# Mutating an antibody Fv against Burkholderiales Cas2

The target was the CRISPR-associated endonuclease Cas2 from Burkholderiales: MALYFLSYDVRKANNYEELYSELEKFKAVNVLESVWSFERNHTTAAELREHFKRFVKPNDGMLVIKATEWASQSLDGKPPTPASWA

The starting antibody Fv was: VH: QVQLQESGPGLVKPSETLSLTCTVSGGSLRGAYLSWIRQPPGKGLEWIGYIFNRGNTNYNPSLKSRVTISVDTAKNQFSLNLNSVTAADTAVYYCARVSNSYGDSSSRWVREAVWGQGTPVTVSS VL: DIVMTQSPLSLPVTPGEPASMSCRSSQSDDDPYLSELLDWYLQKPGQSPQLLIYLVSDRASGVSDRFSGSGSGTNFTLKISRVEAEDVGVYYCMQKYKGTYTFGPGTKVDIK

The site ran along the target helix bearing E17 to K25, through K27 into the V29/N30 strand, and out to nearby residues including E33, W36 and D76. Every structure and binding outcome here was computed, not measured. Numbering is sequential along each chain. Antibody residues are marked heavy-chain or light-chain, and all others belong to the target.

## 1. Light-chain S35D + G99I

Light-chain S35 grazed K25, and light-chain G99 grazed E17 and S21. The pair was predicted to leave binding about the same. The aspartate packed on K25 and the isoleucine on E17, but lost packing elsewhere may have offset the gains.

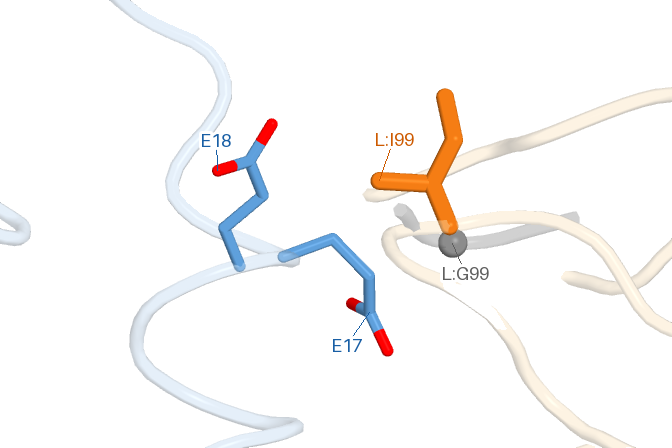
Light-chain G99I near E17 and E18, with the old side chain gray, the new one orange and target residues blue. In every panel, a dashed line is a polar contact in that particular model; only those that persist from model to model count as bonds in the text.

## 2. Light-chain Y33L + L34A

In CDR-L1, light-chain Y33 packed on E18, and the light-chain L34 backbone hydrogen-bonded to K25. Predicted binding hardly moved. The new leucine took over the backbone bond, suggesting that this loop could shift and did without either original side chain.

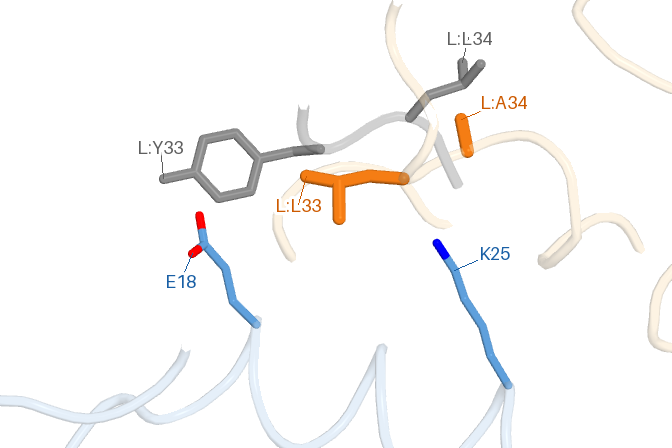
Light-chain Y33L + L34A with E18 and K25.

## 3. Heavy-chain Y33R + W109R

Heavy-chain Y33 brushed Y20. Heavy-chain W109, in CDR-H3, packed on E24 and K27 and hydrogen-bonded to the K27 and A28 backbone. These mutations were predicted to diminish binding. The arginines formed salt bridges with E24 and E39, respectively, but exposed ion pairs were probably a poor trade for aromatic packing.

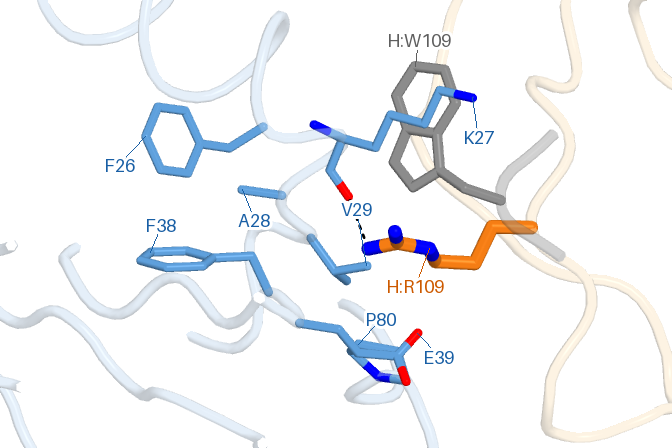
Heavy-chain W109R among K27, A28, V29 and E39.

## 4. Heavy-chain N53D + Y102F

Heavy-chain N53 hydrogen-bonded to N30 and the E33 backbone, while heavy-chain Y102 packed on V29 and P80 and bonded to the K27 backbone. Predicted binding diminished. The phenylalanine kept the packing without the bond, and the aspartate lost its bonds and sat near the like-charged D76. Either could have been responsible.

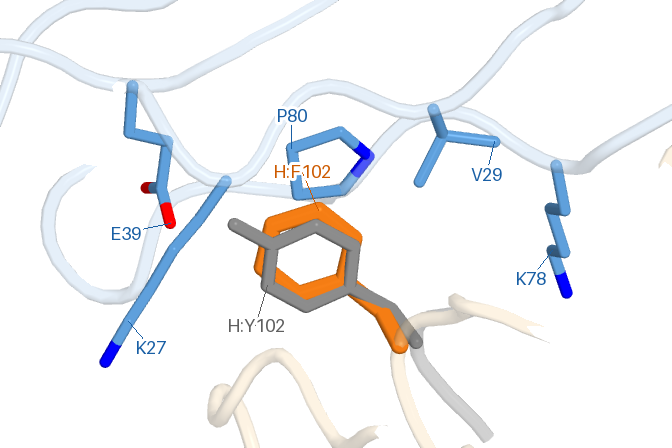
Heavy-chain Y102F with K27, V29 and P80.

## 5. Heavy-chain S107N + W109F

Heavy-chain S107 had no steady contact, and heavy-chain W109 lay against E24, K27 and A28. Together, the mutations were predicted to boost binding, and both were carried forward.

The asparagine packed on T81 and hydrogen-bonded to its backbone, while the phenylalanine covered K27 and V29. Heavy-chain S101 and Y102 also gained bonds to the K78 backbone, and the tyrosine reached P79. The smaller ring may have let CDR-H3 settle against this loop, though neither mutation was tested alone.

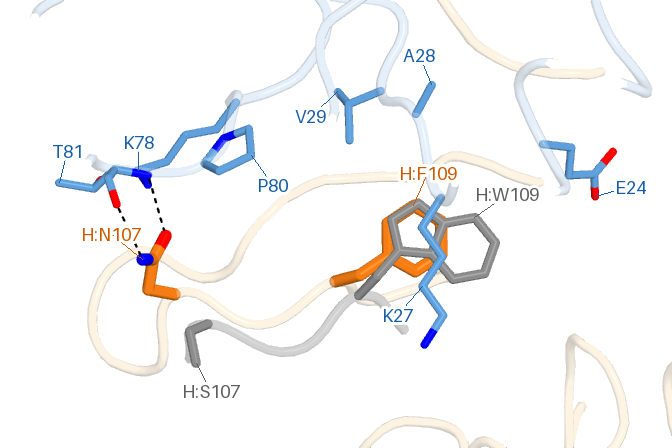
Heavy-chain S107N + W109F with K27, V29, K78 and T81.

## 6. Heavy-chain Y33W + F109Y

Heavy-chain Y33 only skimmed Y20, whereas heavy-chain F109 packed on K27 and V29. No real change in binding was predicted. The tryptophan reached Y20 and W36, and the new tyrosine kept the phenylalanine's contacts, so the ring seemed to matter more than an added hydroxyl.

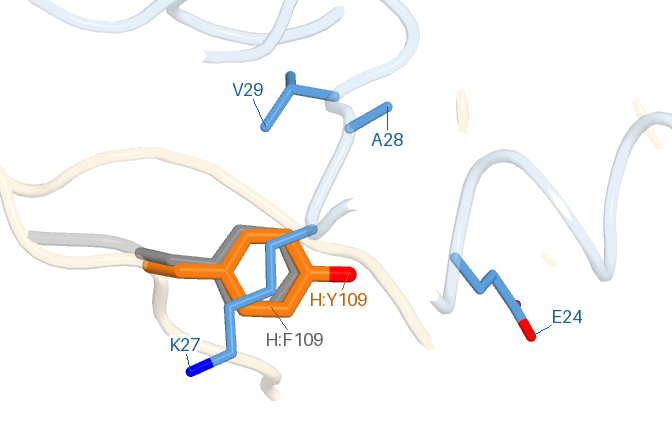
Heavy-chain F109Y beside K27 and V29.

## 7. Heavy-chain S101Y + light-chain S35W

Heavy-chain S101 hydrogen-bonded to the K78 backbone, and light-chain S35 grazed K25. Enlarging both was predicted to diminish binding. Neither ring packed well, and neighboring CDR-H3 residues lost contacts with K78 and P79. The close fit between these loops probably needed the small serine.

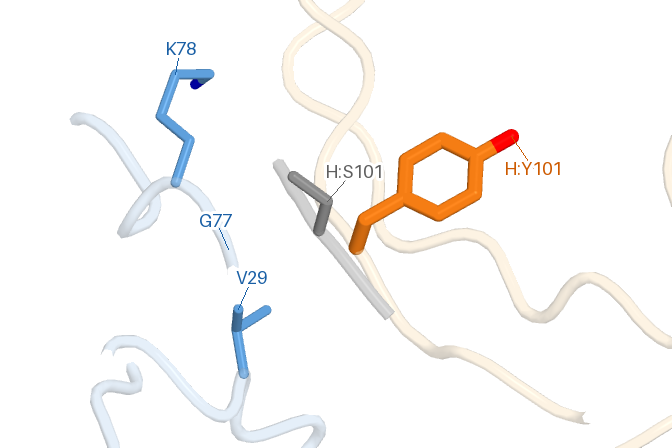
Heavy-chain S101Y near V29, G77 and K78.

## 8. Heavy-chain Y102E + F109D

Heavy-chain Y102 and F109 both covered V29 and between them touched K27 and K78 to P80. Predicted binding fell sharply. No reliable pose emerged, so new contacts could not be read. Carboxylates are costly to bury and likely could not replace rings on this largely nonpolar patch.

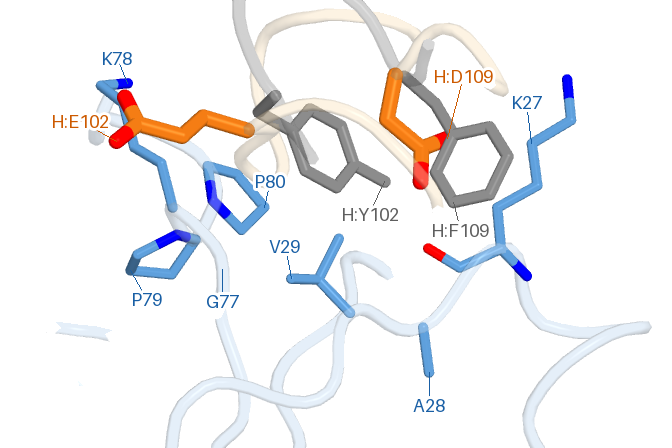
Heavy-chain Y102E + F109D laid onto the earlier design's pose, with K27, V29, P79 and P80.

## 9. Heavy-chain G31A + light-chain Y101R

Heavy-chain G31, in CDR-H1, barely reached N30 and D76, and light-chain Y101 made no steady contact. A boost in binding was predicted, making this the best design so far. The alanine packed on N30 and D76, plausibly filling a small gap. The arginine found no steady partner, but an indirect contribution could not be excluded.

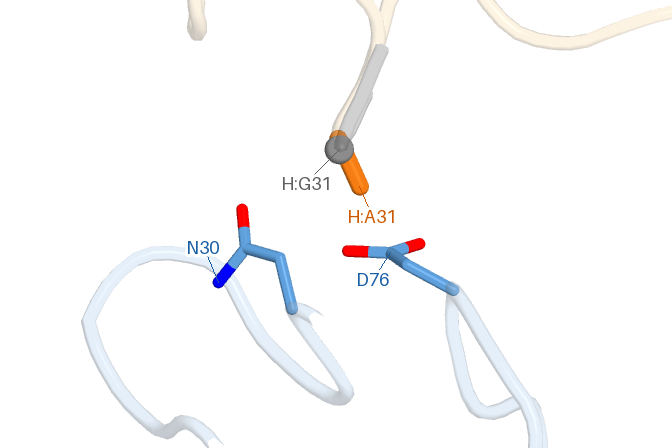
Heavy-chain G31A with N30 and D76.

## 10. Light-chain L37Y + K96L

Light-chain L37 packed on S21, E24 and K25, and light-chain K96 formed a salt bridge with E24. Binding was predicted to stay level. Both replacements packed on E24, which also gained a hydrogen bond from heavy-chain Y33. That may have compensated for losing the lysine's bridge and another between light-chain D58 and K27.

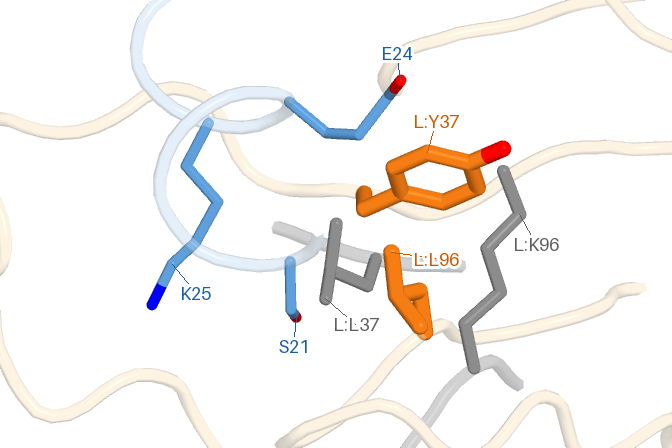
Light-chain L37Y + K96L against S21, E24 and K25.

## 11. Heavy-chain A31P + light-chain Y33H

Heavy-chain A31 rested on N30 and D76, and light-chain Y33 on E18 and S21. This variant was predicted to diminish binding. The histidine kept only E18. The proline kept both contacts, but its rigid ring may have disturbed its neighbors, since heavy-chain R30 and N53 lost packing on D76 and E33.

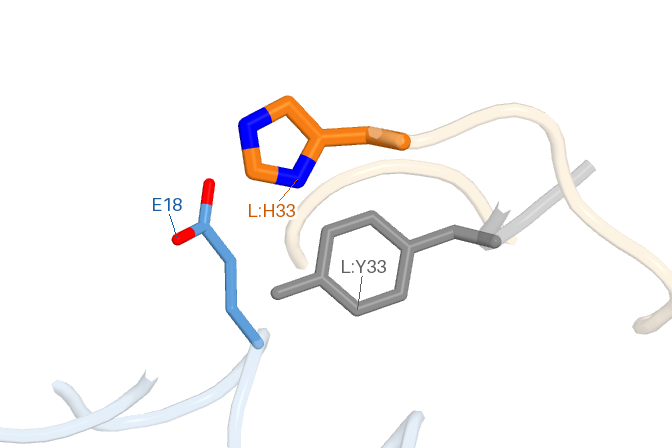
Light-chain Y33H near E18, with the old binder laid onto the new pose.

## 12. Heavy-chain Y33R + N107L

Heavy-chain Y33 brushed Y20, and heavy-chain N107 held T81 through packing and a hydrogen bond. Binding diminished in the prediction. The arginine paired with E17, while the leucine, which has no polar side-chain group, lost T81. That loss was a plausible cause, although the arginine had also been present in variant 3.

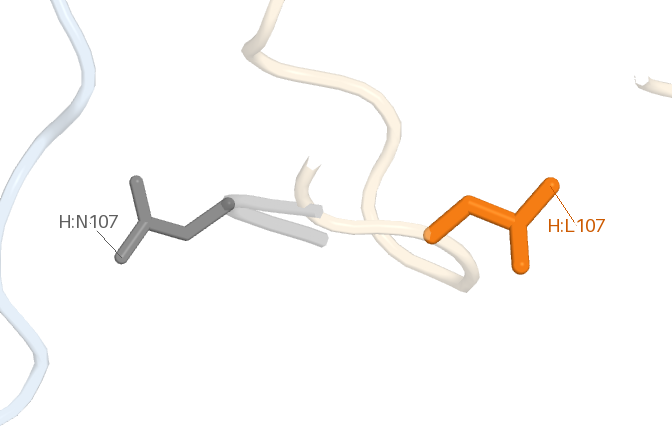
Heavy-chain N107L, with the old binder laid onto the new pose and no target residue near enough to draw.

## 13. Heavy-chain A31K + light-chain L37F

Heavy-chain A31 packed on N30 and D76, and light-chain L37 on S21, E24 and K25. The pair was predicted to diminish binding greatly. Yet the phenylalanine kept the leucine's contacts, and the lysine added salt bridges to E33 and D76. Some packing on E33 and P79 was lost, perhaps through crowding, but the contacts did not explain so large a drop.

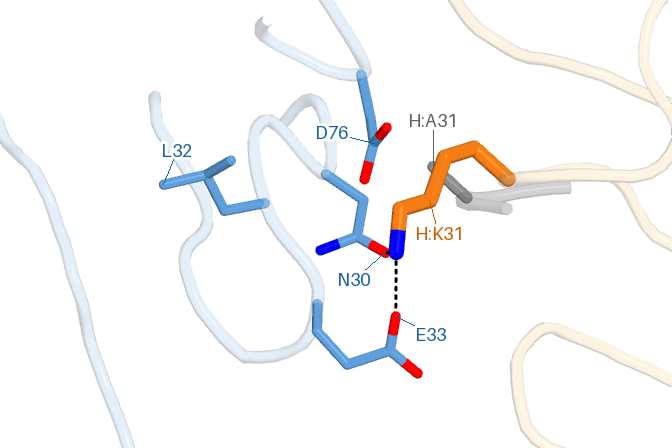
Heavy-chain A31K among N30, E33 and D76.

## 14. Heavy-chain Y33W + G103S

Heavy-chain Y33 and G103 made only glancing contact with Y20 and K78, respectively. Predicted binding was essentially unchanged. The tryptophan packed on Y20 with no evident benefit, much as in variant 6, and the serine still only grazed K78.

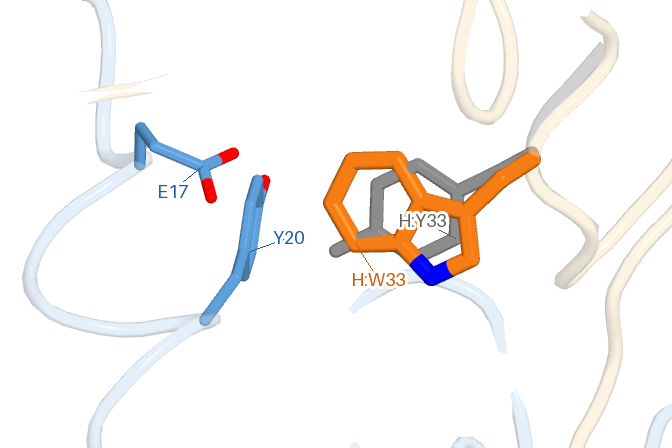
Heavy-chain Y33W near E17 and Y20.

## 15. Heavy-chain Y33A + T57L

Heavy-chain Y33 skimmed Y20, and heavy-chain T57, in CDR-H2, skimmed N15. The prediction showed little difference in binding. The alanine made no steady contact, while the leucine's backbone bonded to N15 and heavy-chain N56 bonded to N15 and E17. Either the tyrosine contributed little here or these bonds made up for it.

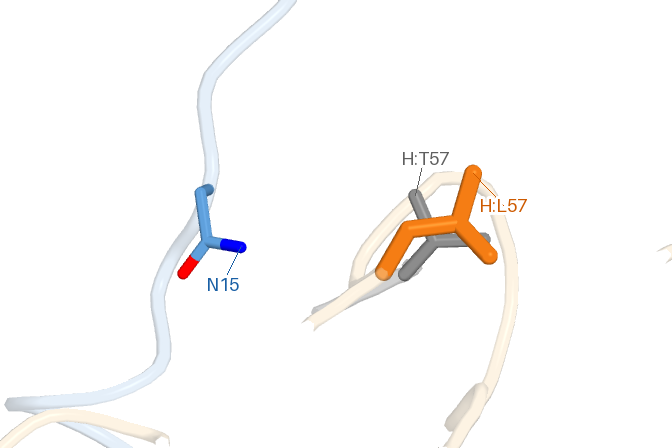
Heavy-chain T57L beside N15.

## 16. Light-chain D31R + Y33G

Light-chain D31 had no steady contact, and light-chain Y33 packed on E18 and S21. These mutations were predicted to boost binding and joined the best design so far.

The arginine formed a salt bridge with E22, despite the like charges of K25 and R54 nearby. The glycine backbone hydrogen-bonded to R40, and light-chain D29 paired with K25. Glycine's flexibility may have let CDR-L1 adopt a closer fit, though the two effects could not be separated.

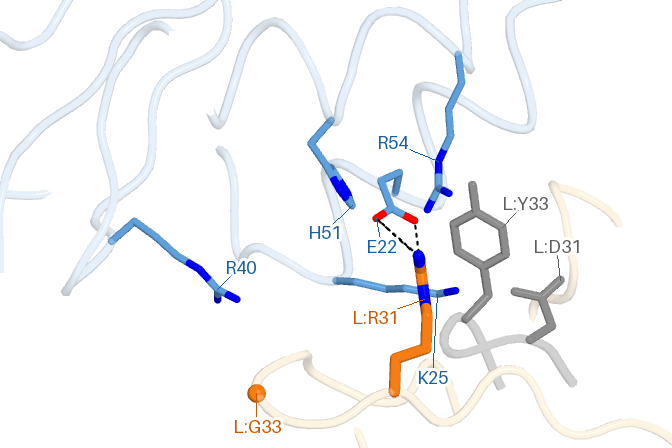
Light-chain D31R + Y33G with E22, K25, R40 and R54, the old binder laid onto the new pose.

## 17. Heavy-chain Y33W + G103S

By now heavy-chain Y33 packed on Y20 and E24 and hydrogen-bonded to E24, while heavy-chain G103 had no steady contact. On this background, the pair from variant 14 was predicted to diminish binding. The tryptophan kept only the E24 packing, the serine grazed K78, and CDR-L1 lost backbone bonds to R40 and K25. The tyrosine had apparently become harder to replace once it had a bond to lose.

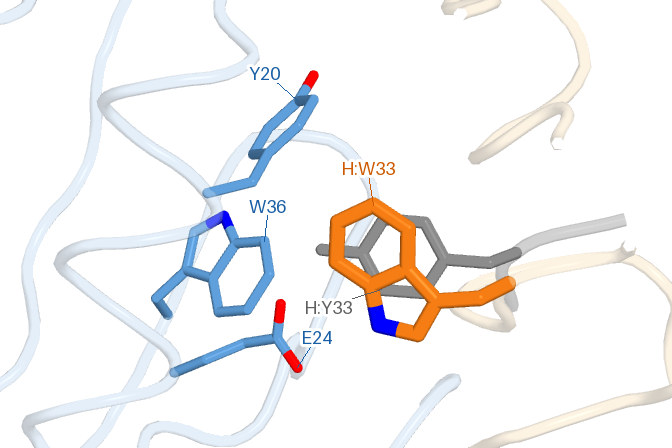
Heavy-chain Y33W with Y20, E24 and W36.

## 18. Heavy-chain N107G + light-chain L34R

Heavy-chain N107 held T81, and light-chain L34 packed on K25 and F26. A steep loss of binding was predicted. The arginine kept that packing and reached E22 and H51, but sat near the positive R40. The glycine lost T81, and CDR-H3 contacts with K78 went too. As in variant 12, removing the asparagine may have loosened that loop.

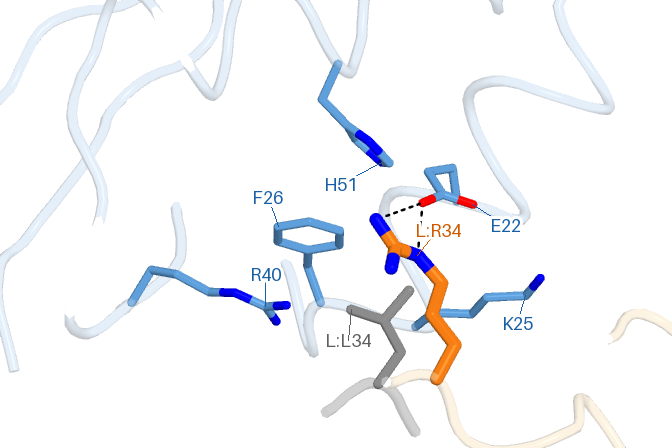
Light-chain L34R among E22, K25, F26, R40 and H51.

## What this target wants from a binder

Variant 16 was the best overall, with far stronger predicted binding than the start. It carried heavy-chain G31A + S107N + W109F and light-chain D31R + Y33G + Y101R.

Its sequence was: VH: QVQLQESGPGLVKPSETLSLTCTVSGGSLRAAYLSWIRQPPGKGLEWIGYIFNRGNTNYNPSLKSRVTISVDTAKNQFSLNLNSVTAADTAVYYCARVSNSYGDSSNRFVREAVWGQGTPVTVSS VL: DIVMTQSPLSLPVTPGEPASMSCRSSQSDDRPGLSELLDWYLQKPGQSPQLLIYLVSDRASGVSDRFSGSGSGTNFTLKISRVEAEDVGVYYCMQKYKGTRTFGPGTKVDIK

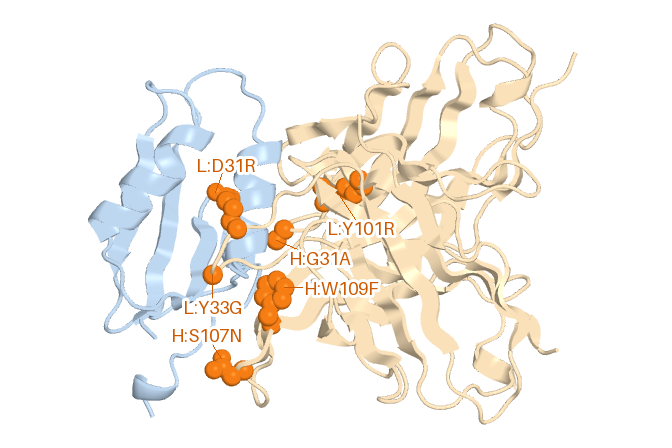
The final complex, with the target pale blue, the binder pale orange and side chains differing from the start as orange spheres.

The predictions favored aromatic cover over K27, V29, P79 and P80, from tyrosine at heavy-chain 102 and phenylalanine or tyrosine at heavy-chain 109. Beside it, they favored compact polar residues, heavy-chain S101 and N107, bonding to the K78 and T81 backbone. At N30 they favored a small alanine at heavy-chain 31 and a neutral asparagine at heavy-chain 53. Heavy-chain F52, never varied, covered Y20, N30 and W36.

Along the helix, they favored a flexible CDR-L1, with light-chain G33 bonding to R40, R31 pairing with E22, D29 pairing with K25, and L34 packing on K25 and F26. E24 was held by the heavy-chain Y33 hydroxyl and by heavy-chain R111 and light-chain K96 and R101.

Since mutations came in pairs, each preference is an inference. The predictions disfavored charges in place of the CDR-H3 rings, bulk at heavy-chain 31 or 101, an acid near D76, and giving up the T81 bond. New salt bridges did not rescue predicted binding when packing or backbone hydrogen bonds were lost.